The starting design is a nanobody of 113 residues, modelled against a contact-dependent growth inhibition system immunity protein from Saccharibacter floricola. Each binding change, like each structure, is a computational prediction that no measurement has confirmed.

Target sequence: MSKKFEEMKEFLDVYFCMDYDLFGENVDEIVKCYVYDAEENDIFRLSNELHTYLNDNSDDKNDILFNSIFDIHYCYKNYYINSGEFLRNVLGKLIFYRDQRLQEEVDAKKT

Starting nanobody: EVQLVESGGGVVQPGGSLRLSCVASRISSILIVMAWYRQTPGNQRDWLATIFADGETLYADSVKGRFTVSRDNAKNTVYLQMNSLRPEDTALYYCRDYLYDYWGQGTLVTVSS

This is the structural model for those sequences.
């Protein structure tokens, strides 16, 4: 139990750190960039971990806890009420773009 | 476990409107990303619209400007407002929960004169 949320930490540290603008200007673009570069199993593990975190930490108003666990430079407070709303948006985009990528791969094989 | 129930389907004339509802039950989780699909006999389900936790929406080109997806978190319900209906919109309409990959049983929409 000593290494909780390691997938989230690695993801946020790379994609929402100081150089996040290399991946996109907003959560939609950044997450899309990640999904189209990532392995399916990595997306699955990250998505599951995000879902677990959100369920365990239902008080989305506690940004102090979030920032004590994760090293994030993207200023989500400019666009989201709290870290919970930010992370729900991230999770939704992960799941949506994963599904879109899988469908595109299926369609490409048919042609 | 999520149980999804669609309702609001029926018979309408071309140019008419319908509002479909999808109630999510038996789960105390957040509706993270929900979508509407439709299916005609002999074909795969076609994606129509998606709504995210923050209310952002995406639409297929075939329904953009005519269909609107919305949600009421207090009721665990997602809606599909369908306007300017055409005979080719006749289909079985499904809602989908992407997080758990659950589908409802569908609600039938028939557009005919």
């Amino acid at each position: 139990m000593s290494k909780k949320f390691e997938e989230m930490k690695e993801f946020l540290d790379v994609y929402f750190c100081m150089d996040y603008d290399l991946f996109g200007e907003n959560v939609d673009e950044i997450v899309k960039c990640y999904v189209y570069d990532a392995e399916e199993n990595d997306i699955f593990r990250l998505s599951n971990e995000l879902h677990t975190y959100l369920n365990d930490n239902s008080d989305d108003k506690n940004d102090i806890l979030f920032n004590s666990i994760f090293d994030i430079h993207y200023c989500y407070k400019n666009y989201y009420i709290n870290s919970g709303e930010f992370l729900r948006n991230v999770l939704g985009k992960l799941i949506f773009y994963r599904d879109q990528r899988l469908q595109e791969e299926v369609d490409a094989k048919k042609t | 476990e999520v149980q999804l129930v669609e309702s609001g389907g029926g018979v309408v004339q071309p140019g008419g409107s319908l509002r479909l509802s999808c109630v999510a039950s038996r789960i105390s989780s957040i509706l993270i990303v929900m979508a509407w699909y439709r299916q005609t006999p002999g074909n795969q389900r076609d994606w129509l619209a998606t709504i995210f936790a923050d209310g952002e929406t995406l639409y297929a080109d075939s329904v953009k400007g005519r269909f609107t997806v919305s949600r009421d978190n207090a009721k665990n319900t997602v809606y599909l407002q369908m306007n300017s209906l055409r005979p080719e919109d006749t289909a079985l309409y499904y809602c989908r929960d992407y997080l758990y990959d659950y589908w409802g049983q569908g609600t039938l929409v028939t557009v005919s004169s």

Numbering is sequential along each chain and follows no antibody scheme. The nanobody lies mainly along a target helix. In CDR1, Ile30 and Ile32 rest on target Arg88, and Val33 on Gly92. Framework Trp47 joins Thr50, Phe52 and Leu58 of CDR2 around target Phe96, with Phe52 also covering Gly92 and Lys93. Binder Glu56 pairs with target Lys93 but sits near the like-charged Asp28. In CDR3, Arg96 forms a salt bridge with target Asp99, Tyr98 lies against Ile95, Phe96 and Asp99, and Leu99 and Tyr100 meet His51.

## Mutant 1: Ile30→Asp and Leu58→Met

Provided Ile30→Asp and Leu58→Met are present, the binder's hold on the target is predicted to tighten. Met58 lies against target Phe96 as leucine did. Asp30 gives up isoleucine's contact with target Arg88 and only grazes Asn55, while binder Ile32 also leaves Arg88. These contacts do not explain the gain. Both replacements are carried forward.

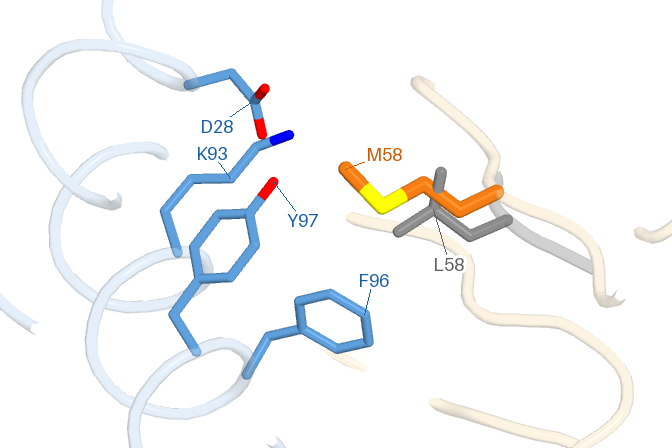
Leu58→Met near target Asp28, Lys93, Phe96 and Tyr97, with the old side chain gray, the new one orange and target residues blue. Each close-up shows one of several predicted models, with close polar atoms joined by dashes; the text goes by what most predictions agree on, which may be fewer bonds.

## Mutant 2: Thr50→Ser and Glu56→Tyr

If Thr50→Ser and Glu56→Tyr were made, binding would probably be severely compromised. No reliable pose emerges. Serine lacks a methyl group that may help Thr50 fit against target Phe96, and bulky, neutral tyrosine cannot keep the salt bridge to Lys93. Either could matter, and neither is kept.

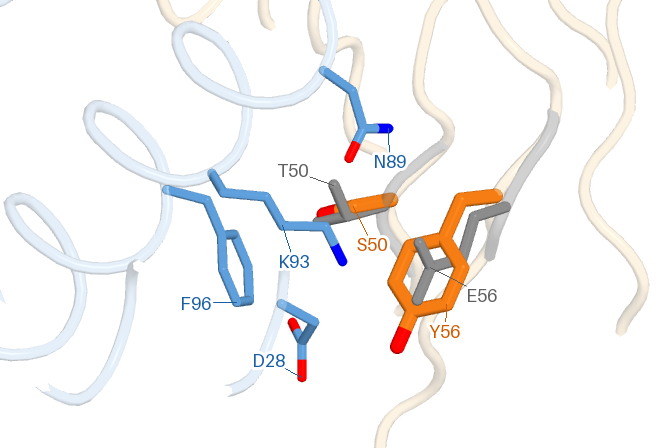
Thr50→Ser and Glu56→Tyr, laid onto the earlier pose, with target Asp28, Lys93 and Phe96.

## Mutant 3: Phe52→Asp and Met58→Gly

The binder bearing Phe52→Asp and Met58→Gly is predicted to engage the target far less tightly than the best design so far. Its position on the target is uncertain. Both original side chains lay against target Phe96, so substituting a short acid and a glycine plausibly strips away much of that ring's nonpolar cover. The pair is dropped.

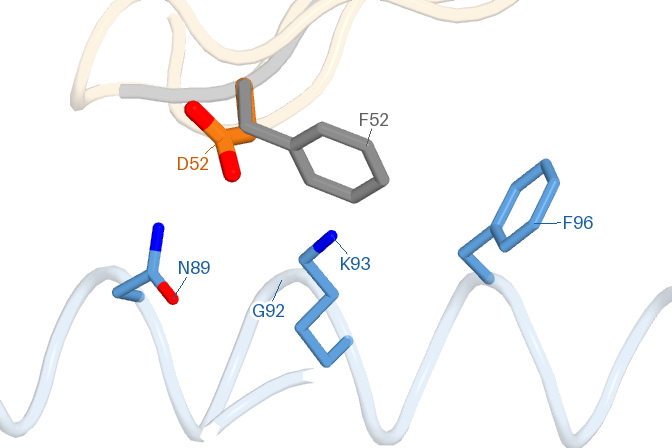
Phe52→Asp, overlaid on the earlier pose, with target Gly92, Lys93 and Phe96.

## Mutant 4: Met58→Lys

Introduced into the best design so far, Met58→Lys produces a predicted gain in binding. Lysine keeps methionine's contact with target Phe96 and adds a salt bridge to Asp28 and a hydrogen bond to Tyr97. A long carbon chain with a charged tip seems to suit this spot, where a ring lies beside polar groups, despite the nearby positive charge of target Lys93. Lys58 is carried forward.

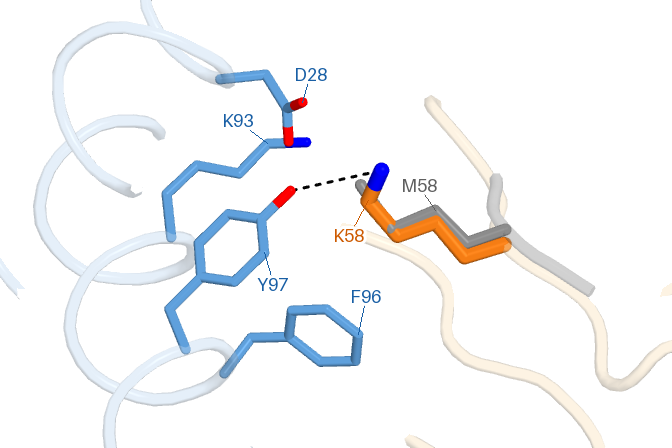
Met58→Lys among target Asp28, Lys93, Phe96 and Tyr97.

## Mutant 5: Phe52→Tyr

With Phe52→Tyr present, the binder's hold is expected to loosen. The ring still covers target Gly92, Lys93 and Phe96, and binder Lys58 no longer sits close to Lys93. However, binder Asp54 loses its packing and backbone hydrogen bond with target Asn89, forming a different hydrogen bond to it instead. The added hydroxyl may disturb the seating of CDR2. Phe52 stays.

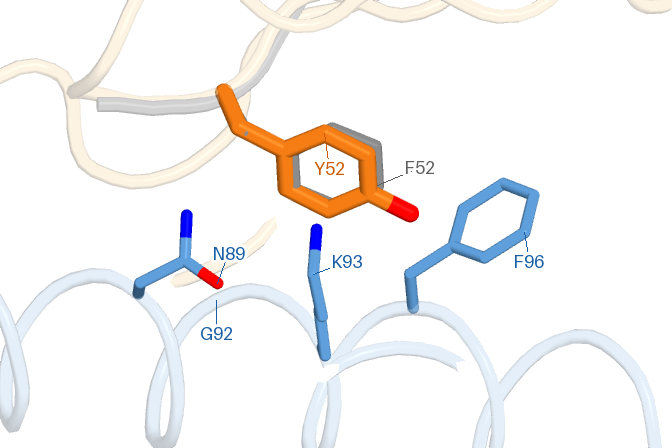
Phe52→Tyr beside target Asn89, Gly92, Lys93 and Phe96.

## Mutant 6: Ile32→Val and Tyr98→Met

Were Ile32→Val and Tyr98→Met made, binding would be expected to improve. Ile32, by now touching target Arg88 and Leu91, becomes a valine that touches only Arg88. Met98 keeps target Phe96 and Asp99 but releases Ile95. Elsewhere, framework Tyr37 gains a hydrogen bond to target Asp99, and binder Leu99 reaches Leu91. The slimmer side chains may let their neighbours settle closer, though their contributions cannot be separated. Both are carried forward.

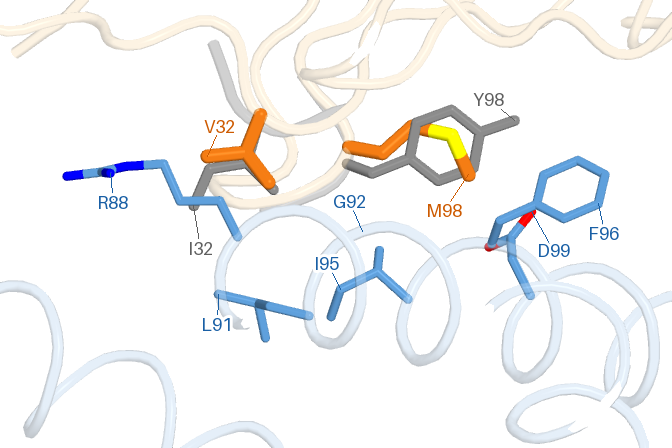
Ile32→Val and Tyr98→Met with target Arg88, Leu91, Ile95, Phe96 and Asp99.

## Mutant 7: Phe52→Asp and Lys58→Asn

Carrying Phe52→Asp and Lys58→Asn, the binder is modelled as engaging the target much more weakly than the best design so far. It finds no dependable placement. Aspartate cannot supply the flat nonpolar face that covered target Gly92, Lys93 and Phe96, and short, uncharged asparagine cannot form the salt bridge to Asp28. Neither is kept.

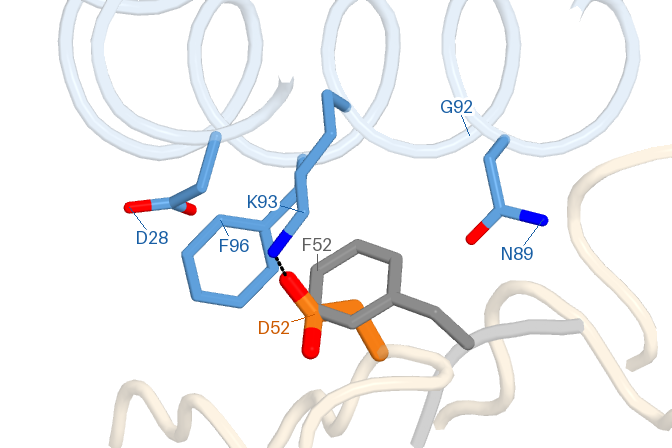
Phe52→Asp with target Asp28, Asn89, Gly92, Lys93 and Phe96.

## Mutant 8: Phe52→Met and Lys58→Met

Together, Phe52→Met and Lys58→Met produce a computed loss in binding. Met52 meets the same target residues as the ring did, while Met58 keeps Phe96 but loses Asp28 and Tyr97. Binder Asp54 loses its backbone hydrogen bond to Asn89, and binder Met98 shifts from Phe96 to Ile95. Undoing the favorable lysine replacement probably explains some of the decline. Both are discarded.

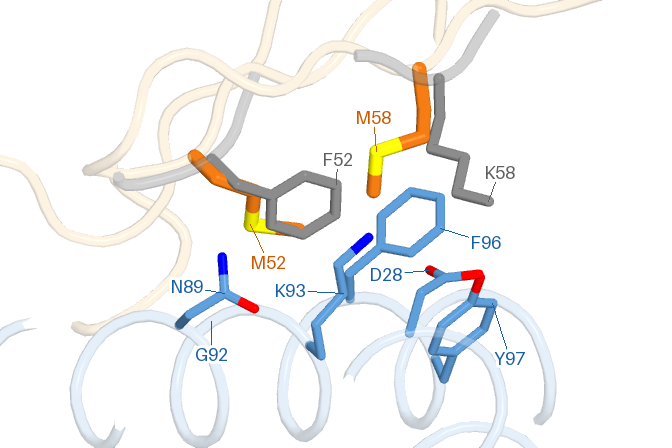
Phe52→Met and Lys58→Met near target Asp28, Gly92, Lys93, Phe96 and Tyr97.

## Mutant 9: Phe52→Trp and Leu99→Ile

Provided Phe52→Trp and Leu99→Ile are present, the predicted hold loosens sharply. Tryptophan retains the old ring's contacts and adds a hydrogen bond to the backbone of target Gly92. Yet binder Asp54 leaves Asn89, and binder Val33 leaves Ile95, which Met98 now touches. Leu99 spanned target His51, Leu91 and Ile95, whereas Ile99 reaches only Leu91. The larger ring, the different branching or both may spoil the fit. Neither is kept.

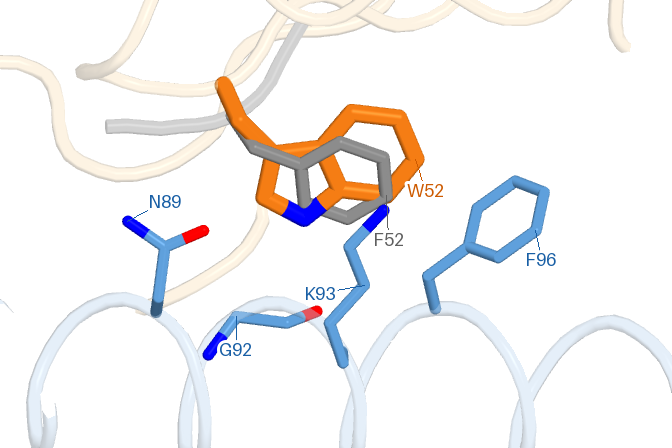
Phe52→Trp against target Asn89, Gly92, Lys93 and Phe96.

## Mutant 10: Phe52→Leu and Leu99→Asn

If Phe52→Leu and Leu99→Asn were made, binding would probably be badly impaired. Leu52 keeps target Gly92 and Lys93 but misses Phe96, and polar Asn99 merely brushes Ile95. Binder Val32, Val33 and Asp54 also lose contacts. Binder Leu31 gains target His51 and Arg88, and binder Trp47 gains Gln100, but these apparently cannot offset the thinner nonpolar packing. The pair is dropped.

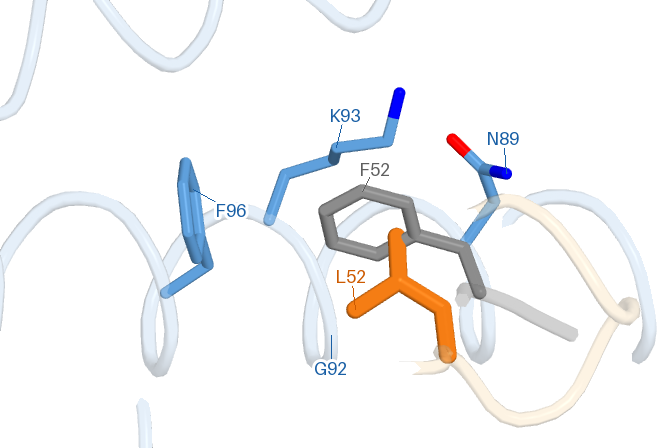
Phe52→Leu with target Asn89, Gly92, Lys93 and Phe96.

## Mutant 11: Asp30→Gly and Val33→Arg

The binder bearing Asp30→Gly and Val33→Arg is expected to engage far less tightly than the best design so far. No trustworthy pose is found. In that best design, Asp30 now forms a salt bridge with target Arg88, which glycine cannot make. Val33 fits against target Gly92 and Ile95, a spot probably too snug and nonpolar for arginine. Neither replacement stays.

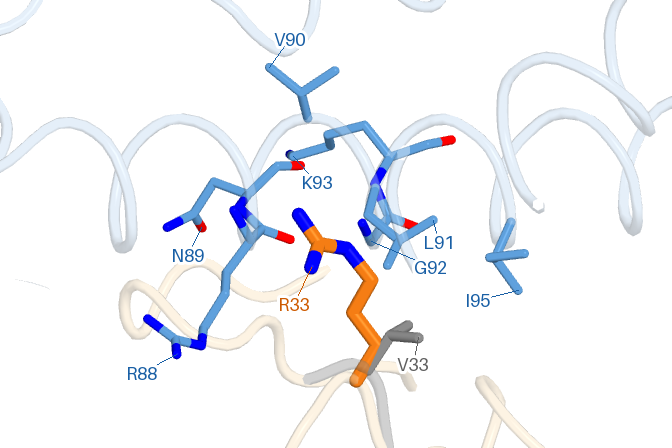
Val33→Arg, placed on the earlier pose, with target Arg88, Leu91, Gly92 and Ile95.

## Mutant 12: Val32→Trp and Val33→Tyr

Introduced into the best design so far, Val32→Trp and Val33→Tyr produce a large predicted loss in binding. Trp32 leaves target Arg88 and finds no stable partner. Tyr33 keeps Gly92 and Ile95 and hydrogen bonds to the Gly92 backbone, while binder Tyr100 gains a bond to Asn55. However, binder Asp30, Tyr37 and Met98 lose target Arg88, Asp99 and Phe96, respectively, suggesting that the added bulk displaces the binder. Both valines stay.

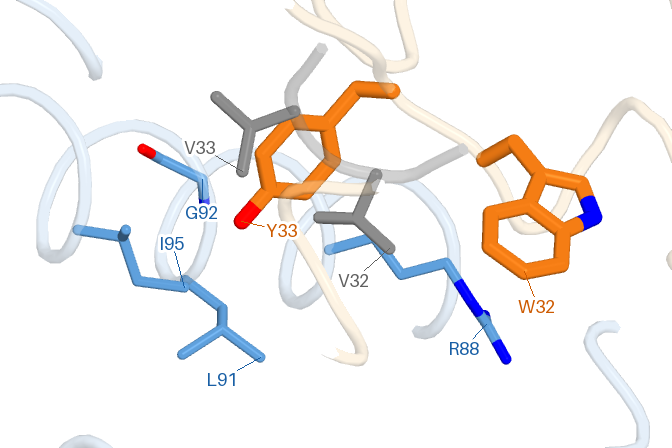
Val32→Trp and Val33→Tyr near target Arg88, Leu91, Gly92 and Ile95.

## Mutant 13: Val32→Ser and Leu99→Ile

With Val32→Ser and Leu99→Ile in place, the modelled hold loosens. Serine hardly reaches target Arg88. Ile99 makes a backbone hydrogen bond with target His51 but packs only against Leu91. Binder Ala53 gains contact with Asn89, while binder Val33 leaves Ile95 and Tyr37 and Asp54 lose hydrogen bonds. Isoleucine again seems to fill this site less well than leucine, though serine may share the cost. Neither is kept.

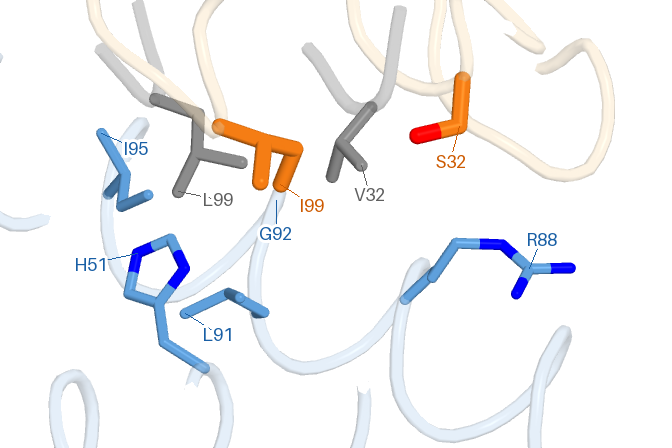
Val32→Ser and Leu99→Ile with target His51, Arg88, Leu91 and Ile95.

## Mutant 14: Glu56→Ser

If Glu56→Ser were made, binding would probably be about the same. Serine only skims target Lys93, giving up the salt bridge, but it also removes a negative charge from beside Asp28. The lost attraction and relieved repulsion may cancel, which suggests that this bridge alone does not explain mutant 2. Glu56 stays.

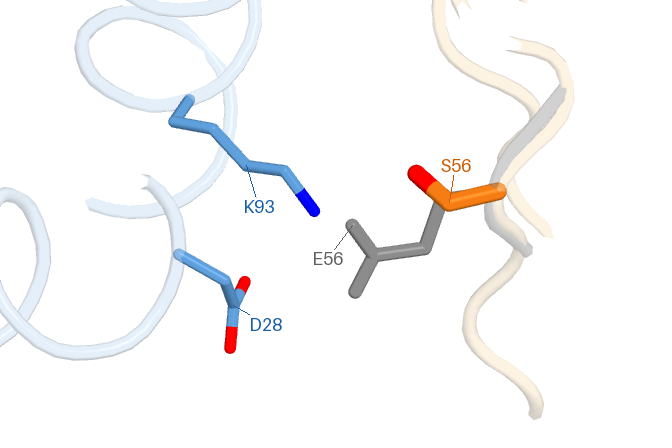
Glu56→Ser beside target Asp28 and Lys93.

## Mutant 15: Lys58→Leu and Leu99→Tyr

The binder bearing Lys58→Leu and Leu99→Tyr is predicted to engage less tightly than the best design so far. Leu58 retains target Phe96 but lacks the bonds to Asp28 and Tyr97. Tyr99 preserves leucine's packing and hydrogen bonds to target His51, but binder Tyr100 loses its own bond and packing there. That looks like an even exchange, leaving the missing lysine as a plausible cause. Both are discarded.

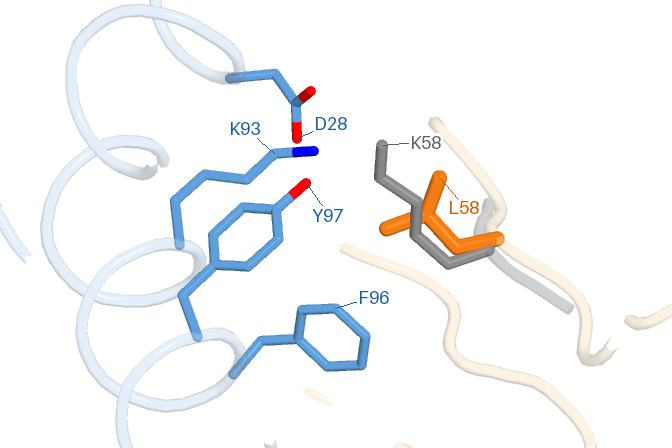
Lys58→Leu with target Asp28, Lys93, Phe96 and Tyr97.

## Mutant 16: Phe52→Gln and Asp54→Ala

Made together, Phe52→Gln and Asp54→Ala produce a steep computed loss in binding. The complex cannot be modelled with confidence. Glutamine puts a polar amide where a ring covered target Gly92, Lys93 and Phe96, and alanine shortens the residue that nestled against Asn89. Either could unseat CDR2, and neither is kept.

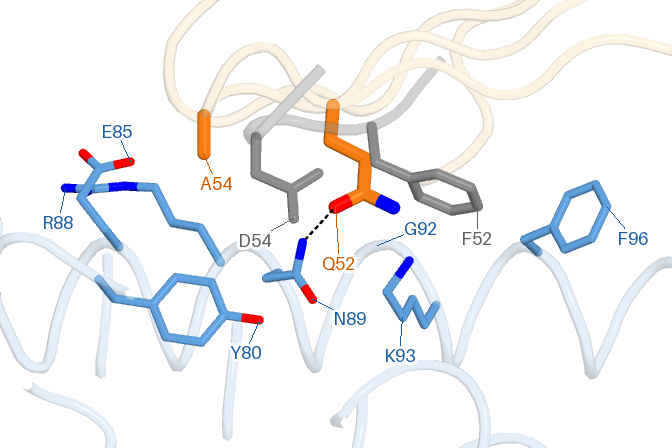
Phe52→Gln and Asp54→Ala near target Asn89, Gly92, Lys93 and Phe96.

## Mutant 17: Asp30→Glu and Leu99→Gly

Provided Asp30→Glu and Leu99→Gly are present, the hold is predicted to loosen. Glu30 touches target Arg88 but, despite its charge, forms no salt bridge. Gly99 loses target Leu91 and has only faint contact with His51 and Ile95, probably leaving a gap. Binder Asp54 and Tyr100 also lose hydrogen bonds. The pair is dropped.

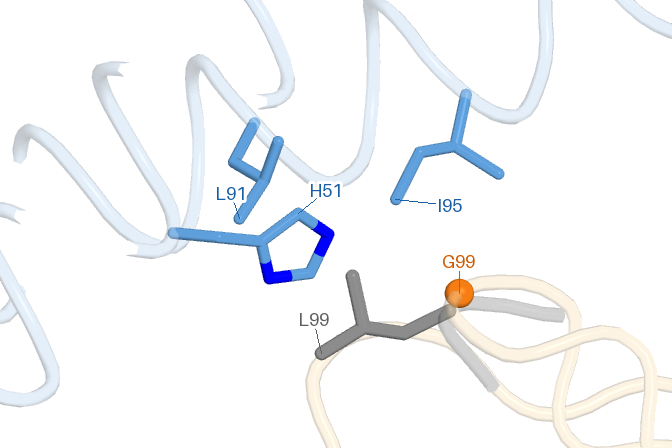
Leu99→Gly with target His51, Leu91 and Ile95.

## The design and its target

The best design overall is mutant 6, which differs from the start by Ile30→Asp, Ile32→Val, Leu58→Lys and Tyr98→Met. It is predicted to bind far better than the start, and its interface is modelled with confidence.

Final nanobody: EVQLVESGGGVVQPGGSLRLSCVASRISSDLVVMAWYRQTPGNQRDWLATIFADGETKYADSVKGRFTVSRDNAKNTVYLQMNSLRPEDTALYYCRDMLYDYWGQGTLVTVSS

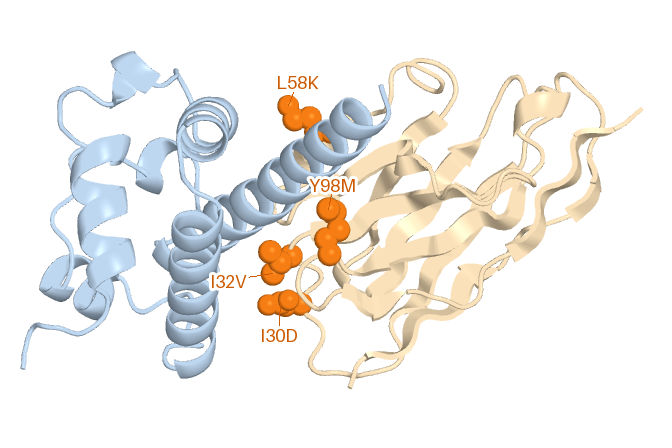
The whole final complex, with the target pale blue, the binder pale orange and the side chains that differ from the start as orange spheres.

The predictions favor close nonpolar packing along the target helix from Arg88 to Asp99, with matching charges at its edges. Binder Phe52 covers target Gly92, Lys93 and Phe96, assisted at Phe96 by Trp47, Thr50 and Met98. Every mutant replacing Phe52 fares worse, although only tyrosine is tested alone. The clearest single gain is binder Lys58, long enough to lie along target Phe96 and charged to pair with Asp28.

The models also favor compact valines at binder positions 32 and 33, and leucine at 99 to span target His51, Leu91 and Ile95, though this evidence comes from paired replacements. Around them, binder Asp30 pairs with target Arg88, Asp54 meets Asn89, Tyr37 and Arg96 meet Asp99, and Tyr100 meets His51. Binder position 56 tolerates serine in place of its acid.

The predictions argue against polar residues at binder position 52, bulky ones at 32 and 33, loss of the charge at 58, and small or differently branched ones at 99. They also caution against adding a hydrogen bond at the expense of the contacts around it.